# Mutating a minibinder against a MobA-like protein

The target was a MobA-like NTP transferase domain-containing protein from Actinomycetes.

Target sequence: MSSVHAVLLAGGAGSRLEGRDKALLIRQGRTLLDHWTAALDERGVTGVVVGPAHLRPHLPVHLRLTREQPPLSGPAAAVCAGVRALPPAATDEPDAAVLLLSVDTVDPGPLLDWLRPRLPVLRPDGHDAVVPQDAHGRLQMLSCAVRLAWLGQRVERLEPSQAAGKSLRWLIDGVSAAHPVLPSEMGNDVDTAEDARRHSIELPPAEGPI

Starting binder: SEEWEEALAKIRAAPHEYYGEEGVSAEETDADVKEAAQETIEEKAEEGVSAEEALKELLDFYEKVFVQ

All structures and binding outcomes here were computed, and none was measured in an experiment.

## Candidate 1: E43R

Binder residue E43, in helix 2, hydrogen-bonded to target Q69. The E43R variant was predicted to gain affinity and became the baseline. Arginine lay against Q69, suggesting that its longer side chain offered useful contact surface, although binder E39 lost touch with target P71.

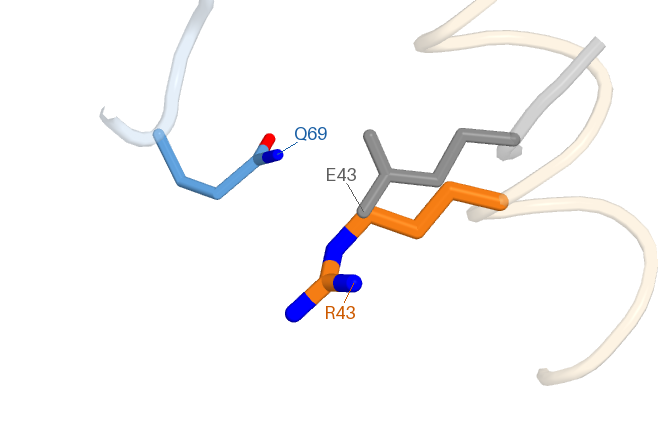
E43R beside target Q69, with the old side chain in gray, the new one in orange and target residues in blue. Throughout, dashed lines are the polar contacts of just the one model drawn; the description keeps to bonds found in a majority of the models.

## Candidate 2: L58E

In helix 3, binder L58 rested on target P70. With L58E, the computed verdict was severe impairment, and leucine stayed. The binder could no longer be placed reliably, perhaps because a charged group was a poor partner for the nonpolar proline ring.

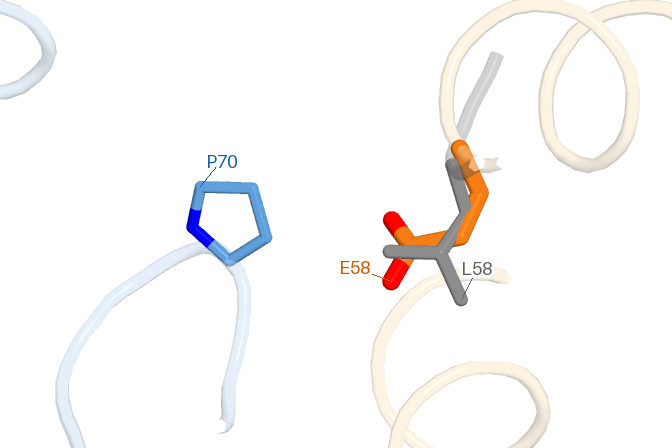
L58E beside target P70.

## Candidate 3: A36I

Binder A36, in helix 2, sat against target P71 and L72. The change to isoleucine was modelled as strongly destabilizing for binding and was dropped. No dependable bound structure emerged; the branched side chain probably needed more room than the site allowed.

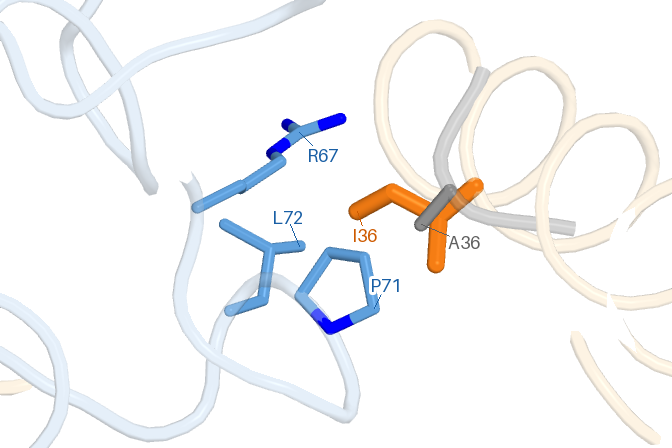
A36I with target R67, P71 and L72.

## Candidate 4: E39G

Binder E39, in helix 2, touched target P52 and formed a salt bridge with target R67. With E39G, the binder was expected to bind far less avidly than the baseline, so glutamate remained. Its placement became uncertain. Glycine removed the charge and may also have loosened the helix.

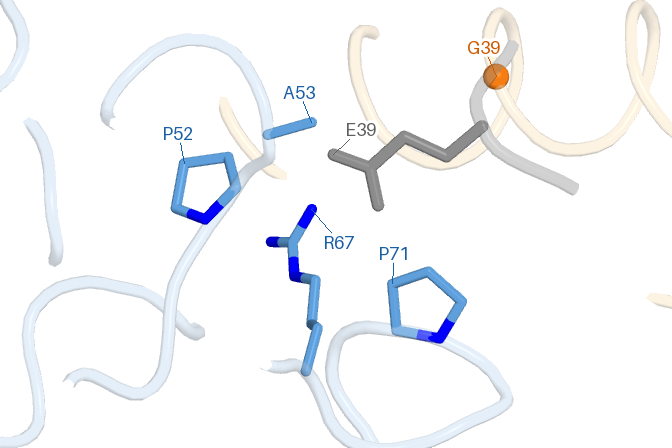
E39G with target P52, A53, R67 and P71.

## Candidate 5: Y18F

In helix 1, binder Y18 contacted target G12, G74 and P75. When Y18F was introduced, predicted binding held steady, and the baseline was retained. Phenylalanine made no consistent target contact, which suggested that the tyrosine's contacts contributed little.

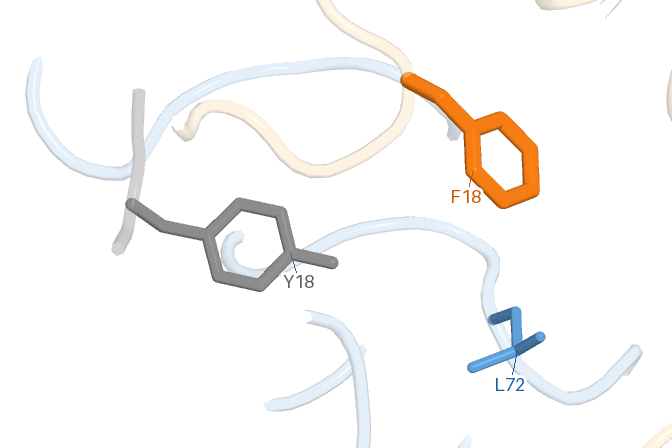
Y18F near target L72, with the old binder overlaid on the new pose.

## Candidate 6: A36Q

Glutamine replaced binder A36, the neighbor of target P71 and L72. This variant suffered a large loss of predicted affinity and was discarded. Its binding mode was unresolved. Since flexible, polar glutamine fared poorly just as isoleucine had, size seemed the shared problem.

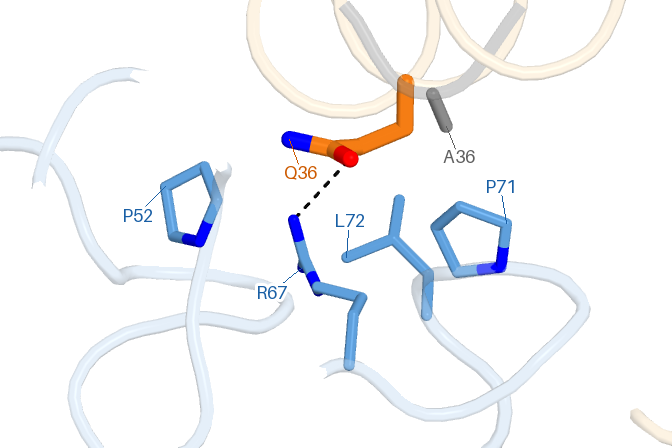
A36Q with target P52, R67, P71 and L72.

## Candidate 7: Y62F

Binder Y62, in helix 3, hydrogen-bonded to the backbone of target P71 and leaned on target L72. For Y62F, the predicted verdict was impairment, so tyrosine stayed. The modelled arrangement was unreliable, but the mutation removed only a hydroxyl, pointing to the backbone hydrogen bond as the likely loss.

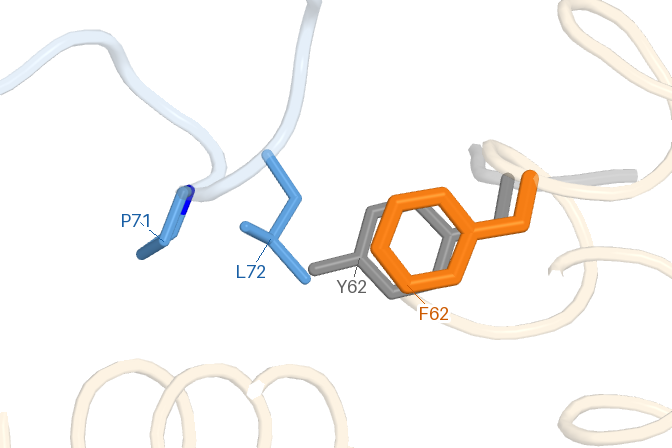
Y62F with target P71 and L72.

## Candidate 8: Y18R

Arginine replaced binder Y18, whose ring lay against target G12, G74 and P75. The change was computed to be neutral for binding and was not kept. R18 touched target G165 and hydrogen-bonded to its backbone, apparently exchanging one modest set of contacts for another.

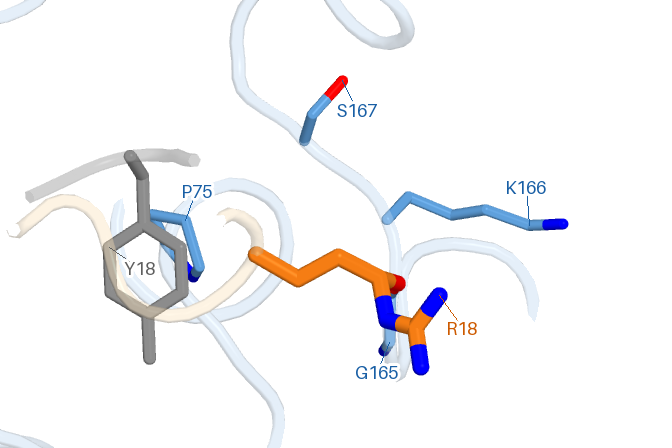
Y18R with target P75, G165, K166 and S167, the old binder overlaid on the new pose.

## Candidate 9: E35M

Binder E35, in helix 2, had three target partners: a salt bridge to R16, a hydrogen bond to H54 and contact with P52. The E35M binder was expected to bind about as avidly as the baseline, which stood.

Methionine only grazed target G11, S15, R16 and R67. Binder E28 lost its contact with R16 and binder D32 its salt bridge to it, while binder E39 regained target P71. These contacts did not explain why losing so much polar bonding cost so little.

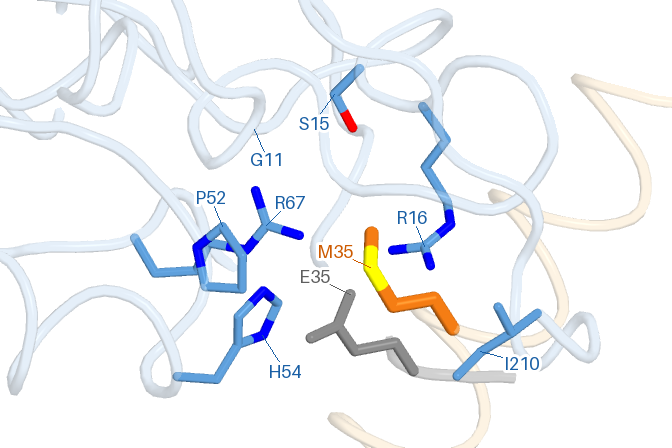
E35M with nearby target residues, including R16, P52, H54 and R67.

## Candidate 10: A36V

Valine added two methyl groups to binder A36, where it met target P71 and L72. Predicted binding declined, and alanine was retained. Again there was no trustworthy bound structure. The penalty was milder than for the larger isoleucine and glutamine, consistent with a tight space.

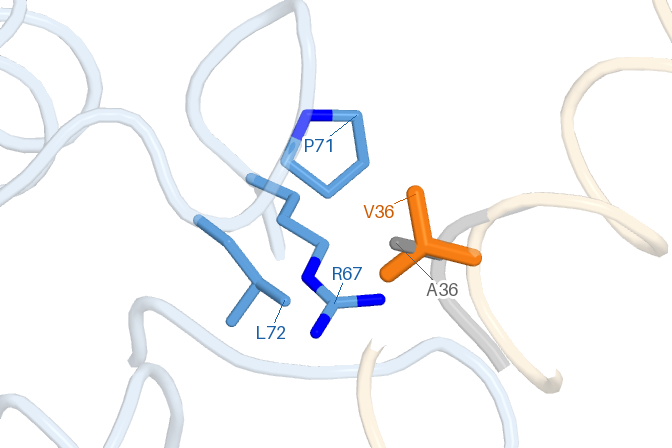
A36V with target R67, P71 and L72.

## Candidate 11: F61M

Binder F61, in helix 3, spanned target P70, S73 and A164. The F61M variant lost predicted affinity and was set aside. Methionine reached only target Q69 and P70. Binder E39 gained target A53, but binder E28, R43 and L58 lost their respective contacts with target R16, Q69 and P70. The broad aromatic ring probably bridged the target's loops better than a flexible chain.

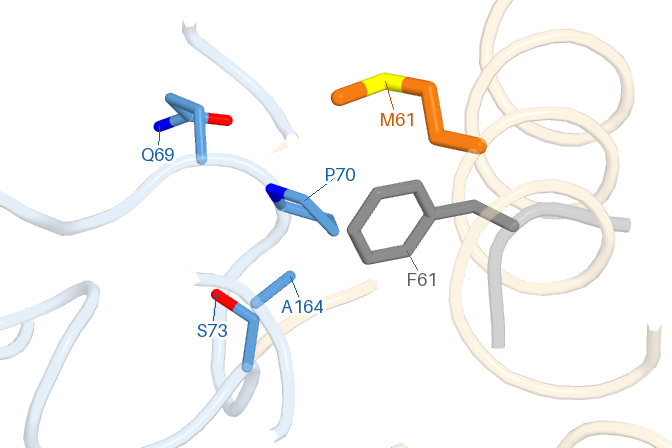
F61M with target Q69, P70, S73 and A164.

## Candidate 12: P15L

Binder P15, in helix 1, had no lasting contact with the target. With P15L, the computed verdict was improvement, and the mutation joined the baseline.

The binder shifted, and leucine settled against target L72. Binder Y18 gained a hydrogen bond to the backbone of target G165, while binder E28 lost contact with target R16. The benefit may have come from the new hydrophobic contact, from removing a proline that strained the helix, or from both.

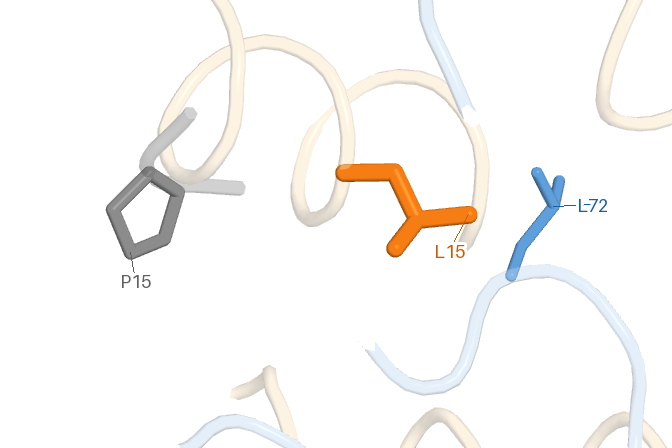
P15L beside target L72, with the old binder overlaid on the new pose.

## Candidate 13: L15F

Binder L15, now touching target L72, was changed to phenylalanine. This binder was predicted to bind as avidly as the baseline, so leucine stayed. F15 also met L72, and binder E28 gained a hydrogen bond to the backbone of target E18. Either hydrophobic side chain seemed sufficient.

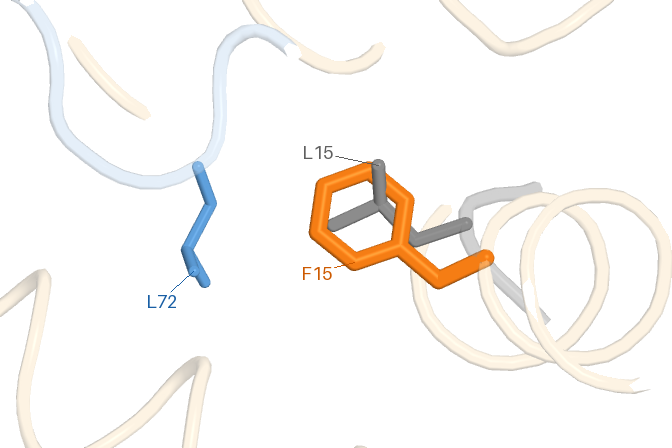
L15F beside target L72.

## Candidate 14: Y18R alongside L15

In the shifted baseline, binder Y18 touched target G165 and hydrogen-bonded to its backbone. When Y18R was introduced here, modelled binding held steady, and tyrosine was kept. Arginine found no regular partner, further evidence that contacts from this position were dispensable.

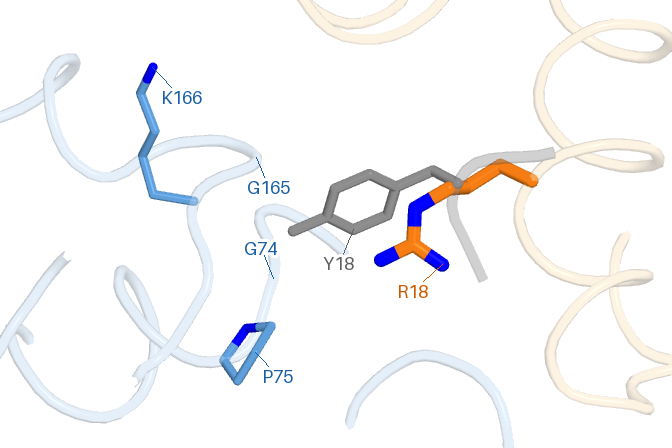
Y18R with target G74, P75, G165 and K166.

## Candidate 15: A7L

Binder A7, in helix 1, made no persistent target contact. The A7L variant gained predicted affinity and became the baseline.

Leucine made no such contact either. Elsewhere, binder E22 met target A13, and binder E28 touched target R16 and hydrogen-bonded to the backbone of target E18, while binder Y18 let go of target G165. The effect was presumably indirect, perhaps through the fit between the binder's own helices.

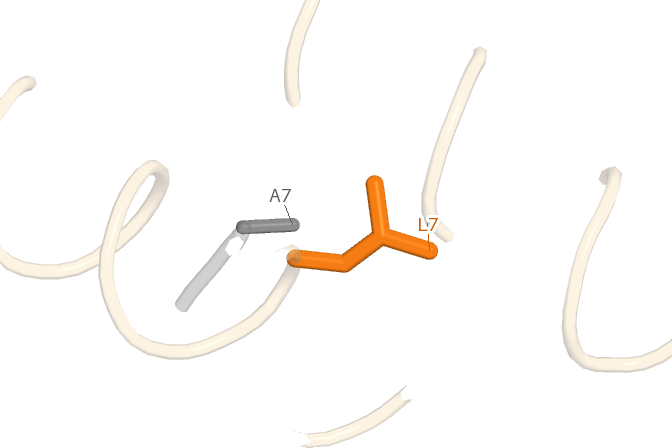
A7L with the old binder overlaid on the new pose and no target residue close enough to draw.

## Candidate 16: E22Q and K34E

Binder E22, in helix 1, touched target A13, whereas binder K34, in helix 2, had no stable target partner. With E22Q and K34E together, the predicted verdict was improvement, and both were carried forward.

Q22 only brushed A13, and E34 still lacked a partner. Binder L15 gained contact with target L72 as binder Y62 lost it, binder E39 pressed against target R67, and binder E28 lost its bond to target E18. Redistributed charge may have adjusted the fit, but neither mutation could be credited alone.

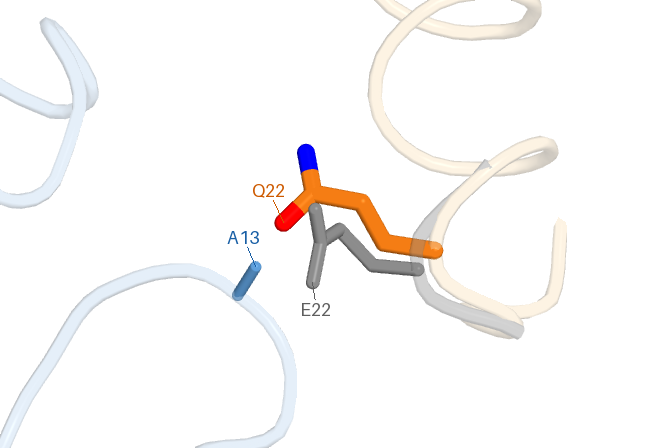
E22Q beside target A13.

## Candidate 17: V33F and R43Q

In helix 2, binder V33 skimmed target L72, and binder R43 both lay against and hydrogen-bonded to target Q69. The paired change to F33 and Q43 was modelled as destabilizing for binding and was rejected.

F33 still only skimmed L72, and Q43 scarcely reached Q69. Binder Y18 and Y19 gained hydrogen bonds to the target backbone, but binder L15 lost L72, and binder E28 and D32 lost interactions with target R16. A looser hold on Q69 was a plausible cause, though the two mutations were not separated.

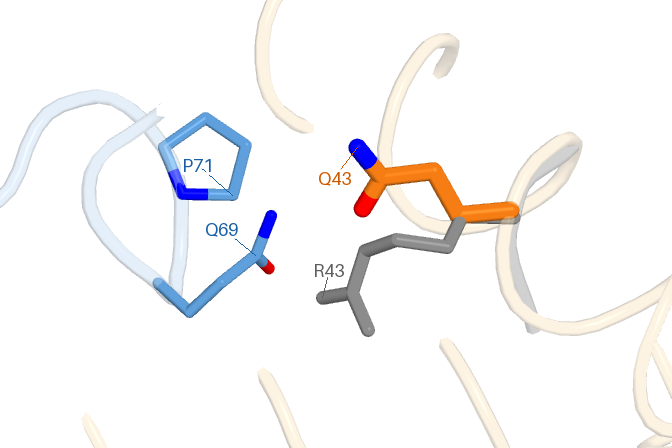
R43Q with target Q69 and P71, the old binder overlaid on the new pose.

## Candidate 18: R43E

Binder R43, resting on and hydrogen-bonded to target Q69, was returned to glutamate. Predicted binding declined, and arginine stayed. E43 kept a hydrogen bond to Q69 without lying against it, and binder E39 lost its close packing with target R67. As in the first candidate, arginine seemed to offer more than a hydrogen bond, through its surface or its charge.

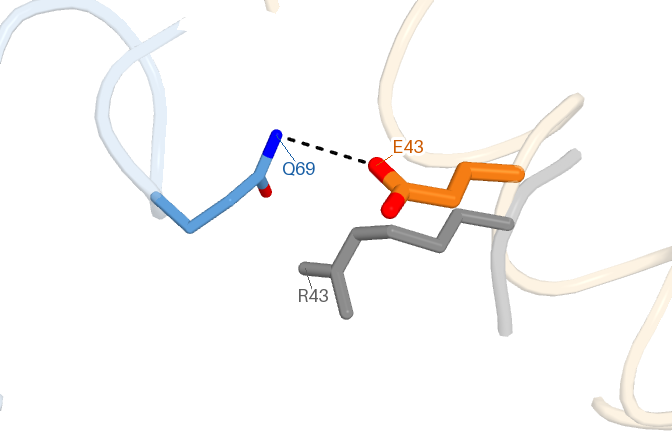
R43E beside target Q69.

## What the predictions favored

The best design was candidate 16, which carried A7L, P15L, E22Q, K34E and E43R and was predicted to bind far better than the starting binder.

Final binder: SEEWEELLAKIRAALHEYYGEQGVSAEETDADVEEAAQETIERKAEEGVSAEEALKELLDFYEKVFVQ

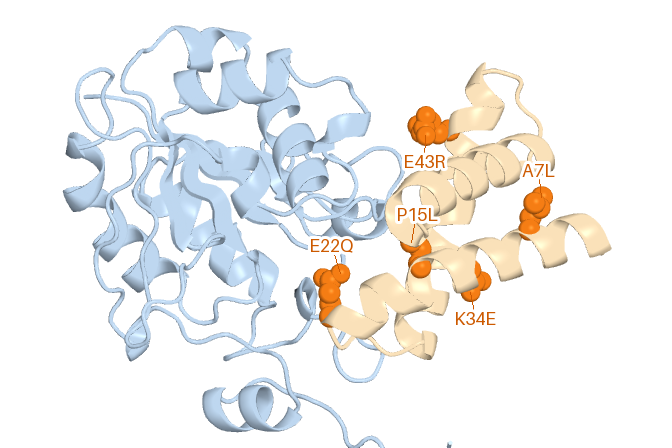
The final complex, with the target in pale blue, the binder in pale orange and side chains that differ from the start as orange spheres.

The confidently modelled interface centered on the target loop from R67 to S73. Against its P70, P71 and L72, the predictions favored nonpolar binder surface: leucine at 58, an aromatic ring at 61, leucine or phenylalanine at 15, and a small alanine at 36. They also favored three polar binder residues: E39 for its salt bridge to target R67, R43 against target Q69, and Y62 for its hydrogen bond to the backbone of target P71.

Binder L7 and the Q22/E34 pair appeared to help indirectly, while positions 18 and 35 tolerated the substitutions tried despite their contacts. The predictions argued against added bulk at binder position 36, proline at 15, glycine at 39, glutamate at 43 or 58, and removal of the ring at 61 or the hydroxyl at 62.